# Designing a minibinder against a Prospero domain

An arginine stands on a helix of the target, a chordate Prospero domain-containing protein, placing a positive charge beside a stretch of hydrophobic side chains. A minibinder of 78 residues lies across this site, mainly through its third helix.

Target sequence: GLTAQHLKKSKLMFFFTRYPCVTTLKSYFSDVQFSRSTTSQLIKWFSNFREFYYMQIERFAREAVCDGVEETTDLVVDRDSELFHVLNIHYNKSNDFQIPQRFLEVTTTALREFFGIVRCNNDLETGWKKIIYKVI

Starting binder: NPPEKVDFENLTFDDFADVVKEFFGEDKFEKYKDELKKYFEKNKDSFRKLGSSGLSNDEALLEMLLRVPDYIFILKMQ

Here is the predicted structure of the unmutated complex.
Amino acid sequence: GLTAQHLKKSKLMFFFTRYPCVTTLKSYFSDVQFSRSTTSQLIKWFSNFREFYYMQIERFAREAVCDGVEETTDLVVDRDSELFHVLNIHYNKSNDFQIPQRFLEVTTTALREFFGIVRCNNDLETGWKKIIYKVI
Amino acid sequence: NPPEKVDFENLTFDDFADVVKEFFGEDKFEKYKDELKKYFEKNKDSFRKLGSSGLSNDEALLEMLLRVPDYIFILKMQ
């Protein structure tokens, strides 16, 4: 069955790749038999990881709008950013691993897209949300 | 009720819907049914290939479900 150590590894896998494939999961969870119940638990875990990630991005986008940021290009997520710090504490609690630059780039893109939508307030159609998630 | 083993090679939207309801809930499925149908139609050939991928049935199920959360996460942000 799945253990607390598997949960820790799963958070790191999310932080590194966001959407690991089953082959990747099998390589890191060689001690796990992938049953229907394990599948259900893993889906719940990754659903929760995604919810936290996007909740934080939306929060920071709304704060940027409130703070009067004018240019989307001023929004950058780097290793000193508060948004990165919050995400790193959550997914990489022990701080044992350095998160790849690709994650910062994806998160920057997501932050900028959410900022544009929040500022505009005119586009709440489901279609714009799909466009954002396709980028990330 | 979805079957214990999914027939990926002949996967239909009804089969896909049953799986989505089991793992993500009927409320989420019904709220986003049209978007899930569009997603299924776009990706169905890819999902059907999971039947010959060398994965067990449960592993293929997990792979398919991991791909699906993109739409569910988008909709939760409202």

The arginine is target R50, and the hydrophobic stretch includes V22, F34, L42, I43 and F46. Every verdict on binding here comes from a prediction, as does every structure, and nothing is measured. Each trial makes changes to the incumbent, the best binder so far.

## Trial 1: L66->E + Q78->M

Binder L66, on helix 3, rests against target I43 and F46, while the terminal Q78 grazes target W128. The pair is expected to weaken the complex greatly, so the starting design stays. The variant has no reliable placement, probably because a charged glutamate suits that hydrophobic surface poorly.

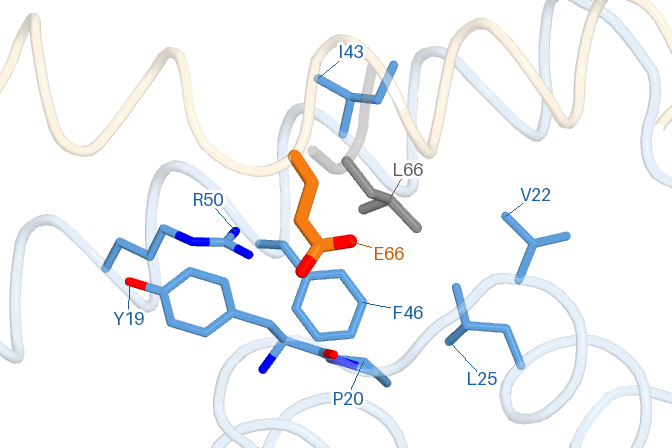
L66->E near target I43, F46 and R50, with the old side chain gray, the new one orange and target residues blue. These views use one predicted model apiece and draw its polar contacts as dashes; a bond that most other predictions lack is treated as absent in the text.

## Trial 2: L50->W + P69->D

Binder L50, on helix 2, has no steady partner, and P69, on helix 3, leans on target R50. This pair improves predicted binding and is carried forward. The binder shifts, and D69 touches target I43 and forms a salt bridge with R50. Since W50 makes no steady contact, the charge pair is the likelier cause.

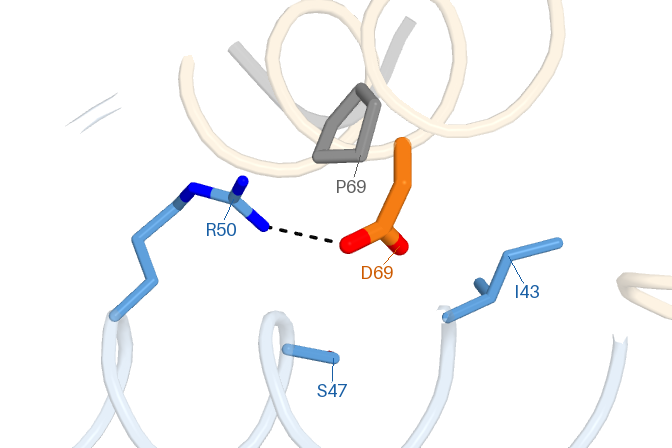
P69->D with target I43, S47 and R50.

## Trial 3: V19->N + E59->R + Y71->K

Binder E59, on helix 3, touches target V22 and F34 and pairs with K26. V19 brushes target R36, and Y71 has no steady contact. If these changes are made, the binder is predicted to bind better, and all three are kept. R59 lies along target L25, K26 and F34 and hydrogen-bonds to the backbone of F29 and V32, which may outweigh the lost salt bridge. N19 and K71 make no steady contact, while binder W50 now reaches target V22.

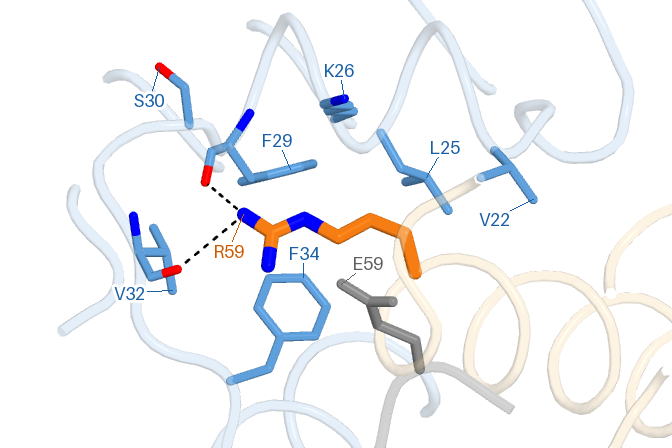
E59->R with target L25, K26, F29, V32 and F34.

## Trial 4: R59->Y + D70->S + M77->S

Binder R59 holds the contacts just described. Further along helix 3, D70 pairs with target R18 and R50, and M77 touches target Y54 and F114. With these changes, the modelled hold is about the same, and the incumbent stays. Y59 keeps much of the arginine's footprint, S70 touches target R50 without a salt bridge, and S77 meets target K129. Either the lost bridges matter little or the changes offset one another.

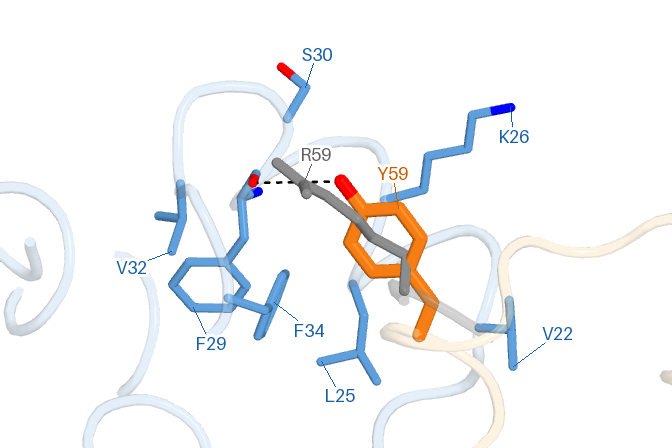
R59->Y with target L25, K26, F29 and F34.

## Trial 5: D70->W + F73->W + M77->V

Binder D70 bridges to target R18 and R50, F73 covers target R50, E51 and Y54, and M77 meets target Y54 and F114. The set is expected to weaken the complex greatly and is dropped. Both tryptophans touch target R50, but the bridges from position 70 vanish, and W73 and V77 meet target Y133. Two bulky rings may crowd this end of the site.

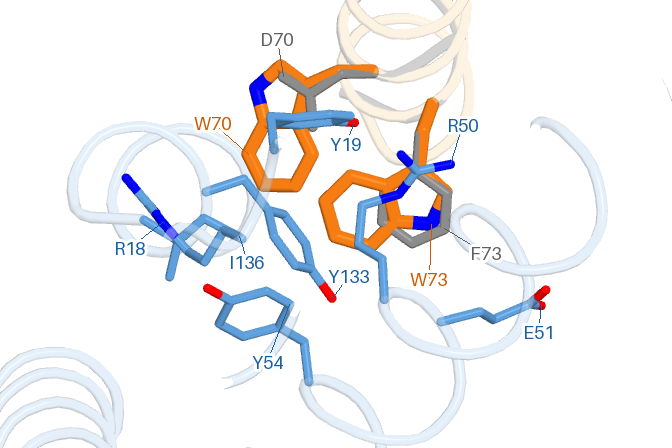
F73->W + D70->W near target Y19, R50, Y54 and Y133, with the old binder laid onto the new pose.

## Trial 6: D58->I + L62->I + F73->N

On binder helix 3, D58 touches target F34, L62 sits among target L25, F34 and L42, and F73 covers target R50, E51 and Y54. This combination makes predicted binding far worse and is discarded. The binder sits differently, with none of the new residues in steady contact. Losing both the leucine's shape and the aromatic ring plausibly unseats the helix.

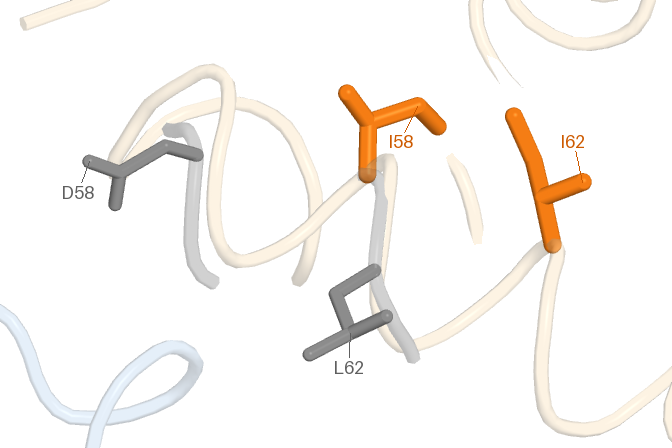
L62->I + D58->I, with the old binder laid onto the new pose and no target residue near enough to draw.

## Trial 7: S56->T + D69->Q

Binder S56, in a loop, grazes target V22, and D69 pairs with target R50. If both are changed, the binder is predicted to bind far worse, so neither change is kept. T56 has no steady contact. Q69 hydrogen-bonds to target R50 and the I43 backbone and touches F46 and S47, but these neutral contacts apparently cannot replace a salt bridge.

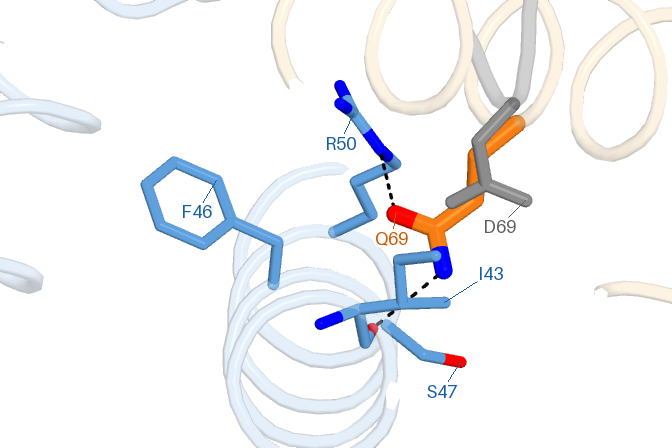
D69->Q with target I43, F46, S47 and R50.

## Trial 8: K5->Y + F23->Y + R59->I

Binder K5 has no steady partner, F23 on helix 1 touches target R36, T39 and I43, and R59 lies along target L25, K26 and F34. With these changes, the computed hold tightens, giving a new incumbent. Y5 stays free and Y23 keeps the same partners. I59 gives up the backbone hydrogen bonds but adds target V22, while binder E63 and L66 reach target L25. Closer hydrophobic packing is a likely reason, though no change is tested alone.

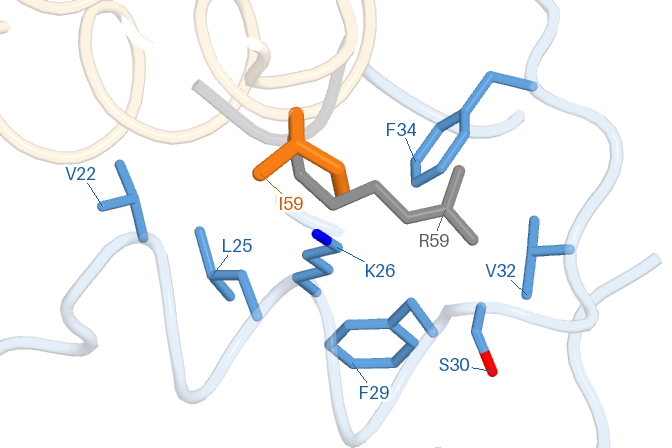
R59->I with target V22, L25, K26 and F34.

## Trial 9: P3->A + D58->N

Binder P3, in the N-terminal loop, rests on target F34 and S35, and D58 also touches F34. The pair is expected to weaken the complex greatly and is dropped. No dependable arrangement emerges, so there are no new contacts to explain the result.

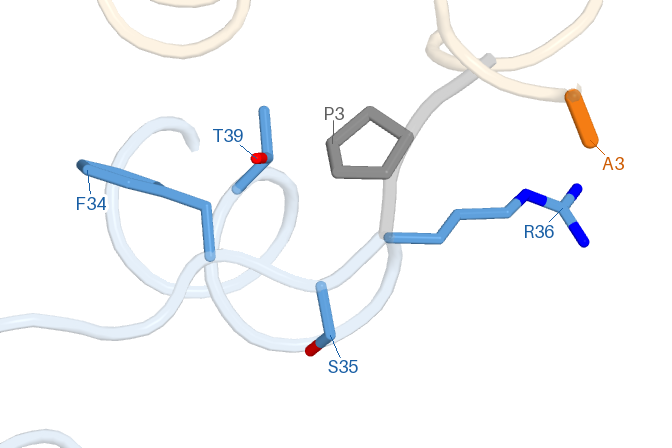
P3->A near target F34, S35 and R36, with the variant laid onto the earlier design's pose.

## Trial 10: F24->E + D69->L

Binder F24, on helix 1, and D69 both touch target I43, and D69 also pairs with target R50. These changes worsen predicted binding severely, and the incumbent stays. The binder cannot be placed with confidence. Both look mismatched, since one brings a charge to a hydrophobic residue and the other deprives an arginine of an acidic partner.

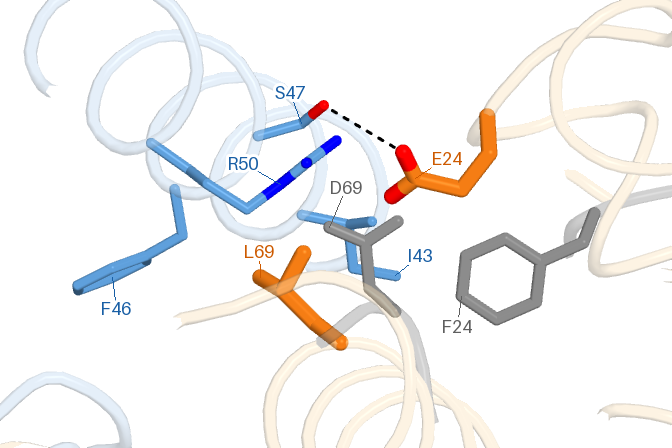
D69->L + F24->E with target I43, F46, S47 and R50.

## Trial 11: Y23->S + L55->A

Binder Y23 spans target R36, T39 and I43, and the loop residue L55 touches target V22. If both are shortened, the binder is predicted to bind far worse, and the variant is set aside. S23 loses steady contact, A55 only brushes V22, and the binder's N-terminus lets go of target F34, S35 and R36. The small side chains probably leave too much surface uncovered.

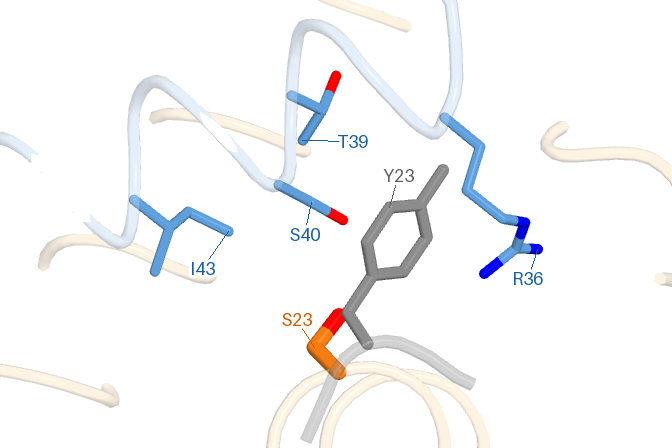
Y23->S with target R36, T39, S40 and I43.

## Trial 12: I59->D + D70->F

Binder I59 sits among target V22, L25, K26 and F34, while D70 hydrogen-bonds to target Y19 and pairs with R50. With these changes, the modelled hold loosens sharply, and the incumbent stays. D59 gains a salt bridge to K26 but leaves L25 and F34, and F70 touches Y19 and R50 without polar bonds. Either loss could be responsible.

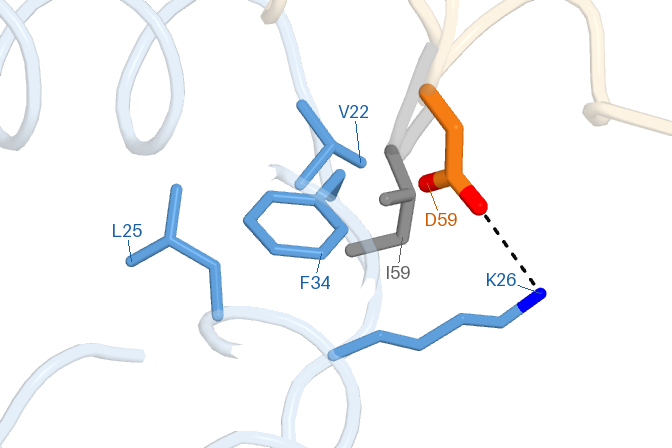
I59->D with target V22, L25, K26 and F34.

## Trial 13: P3->A + L62->F + F73->L

Binder P3 touches target F34 and S35, L62 meets target L25, F34 and L42, and F73 covers target R50 and Y54. The set is expected to weaken the complex greatly and is discarded. F62 adds target T39, I43 and F46, but A3 makes only glancing contact and L73 loses target Y54. The larger ring may displace its neighbours, since binder Y23 leaves target I43.

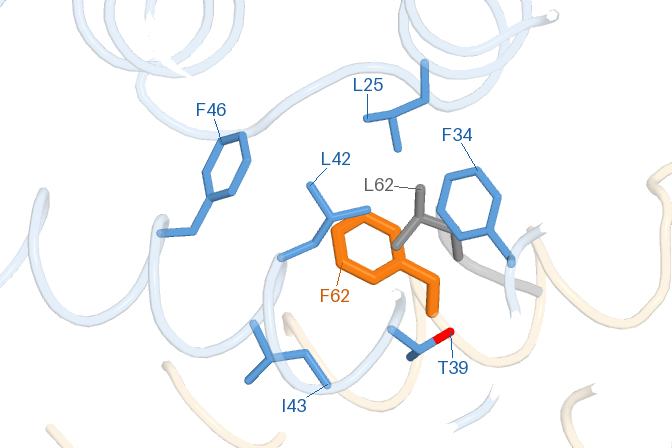
L62->F with target L25, F34, L42, I43 and F46.

## Trial 14: E22->L + L55->W + I74->Y

Binder E22, on helix 1, pairs with target R36, L55 touches target V22, and I74 grazes target Y19. This combination worsens predicted binding and is not kept. W55 spreads over target V22, T23 and K26, and Y74 reaches target K130 and Y133. L22 still touches R36, but the lost salt bridge may cost more than the added packing returns.

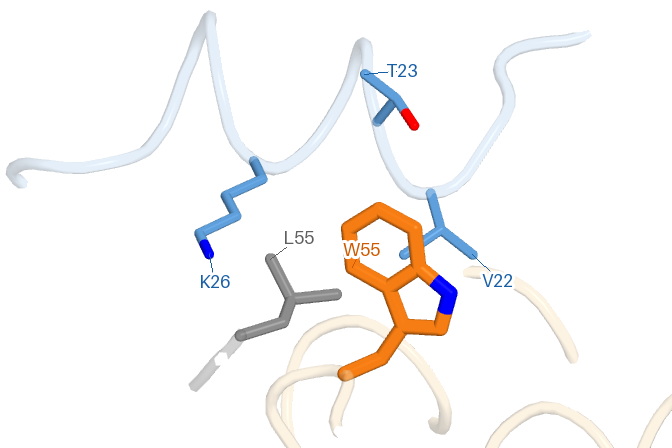
L55->W with target V22, T23 and K26.

## Trial 15: P2->N + L62->R + D69->N

Binder P2 brushes target F34 and S35, L62 nestles among target L25, F34 and L42, and D69 touches target I43 and pairs with R50. If these changes are made, the binder is predicted to bind far worse, so the incumbent stays. No reliable complex emerges. A charge on the hydrophobic patch and the loss of an acid facing R50 are both plausible causes.

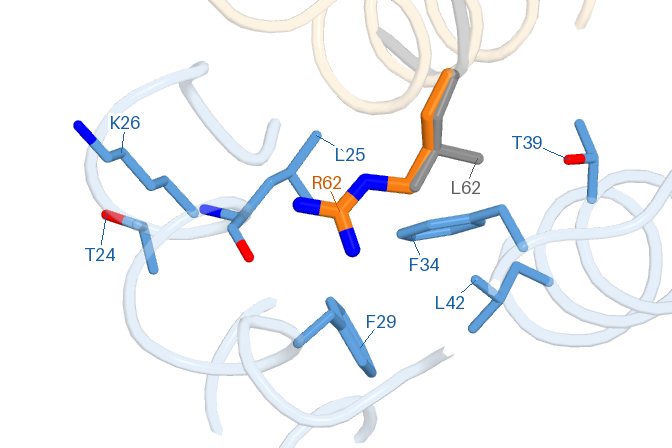
L62->R near target L25, F34 and L42, with the variant laid onto the earlier design's pose.

## Trial 16: K44->E + I59->E + I74->E

Binder K44, on helix 2, has no steady partner, I59 contacts target V22, L25, K26 and F34, and I74 skims target Y19. With three glutamates, the computed hold loosens greatly, and the variant is dropped. E44 stays free, while E59 and E74 pair with target K26 and K130 respectively. As in trial 12, the acid at 59 misses target L25 and F34, suggesting that packing there matters more than a salt bridge.

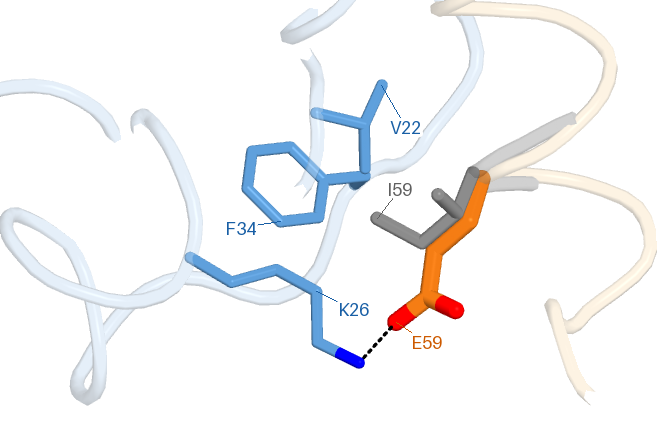
I59->E near target V22, K26 and F34, with the old binder laid onto the new pose.

## Trial 17: E22->K + D58->E + L66->Y

Binder E22 pairs with target R36, D58 touches target F34, and L66 lies against target L25, I43 and F46. The set is expected to weaken the complex greatly and is not kept. K22 loses the salt bridge but makes a backbone hydrogen bond with R36, and E58 still touches F34. Y66 leaves L25 and I43, hydrogen-bonding to target R50 and the R18 backbone. Like charges at R36 and lost central packing may both contribute.

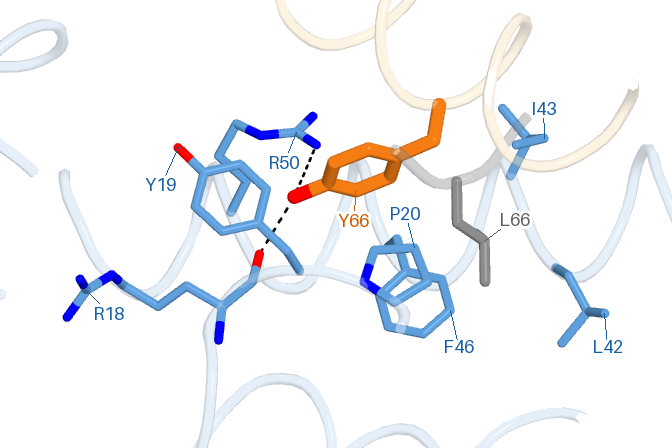
L66->Y with target R18, Y19, P20, F46 and R50.

## The final design

The best design is the incumbent from trial 8. It carries K5->Y + V19->N + F23->Y + L50->W + E59->I + P69->D + Y71->K relative to the start, and is predicted to bind far better, with a confidently modelled interface.

Final binder: NPPEYVDFENLTFDDFADNVKEYFGEDKFEKYKDELKKYFEKNKDSFRKWGSSGLSNDIALLEMLLRVDDKIFILKMQ

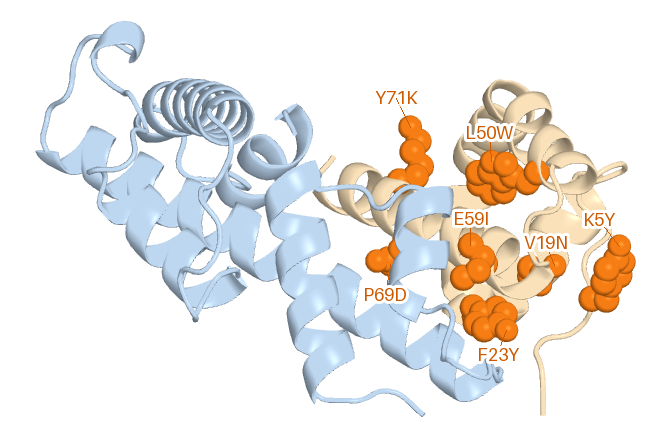
The whole final complex, with the target pale blue, the binder pale orange and side chains that differ from the start as orange spheres.

## What this target wants

The predictions favor a helix with aliphatic side chains at binder positions 59, 62, 65 and 66, covering target V22, L25, F34, L42, I43 and F46. The best design has isoleucine at 59 and leucine at the others. Arginine and tyrosine also reach target L25 from position 59, whereas the acids do not.

Around this core, they favor acids facing the target's arginines, with binder D69 at R50 and, less firmly, binder E22 at R36. Binder D70 also pairs with R50, although one variant loses it at no net cost. Aromatic residues at binder 23, 24 and 73 flank the core, and binder P3 and L55 cover its edges.

The predictions disfavor charges at binder 24, 62 or 66, acids at 59, neutral residues at 69, larger rings at 62 or 66, and trimming of the flanking side chains. Because every trial combines changes, each preference is an inference. Together they suggest that new contacts seldom make up for disturbed core packing or an arginine's lost partner.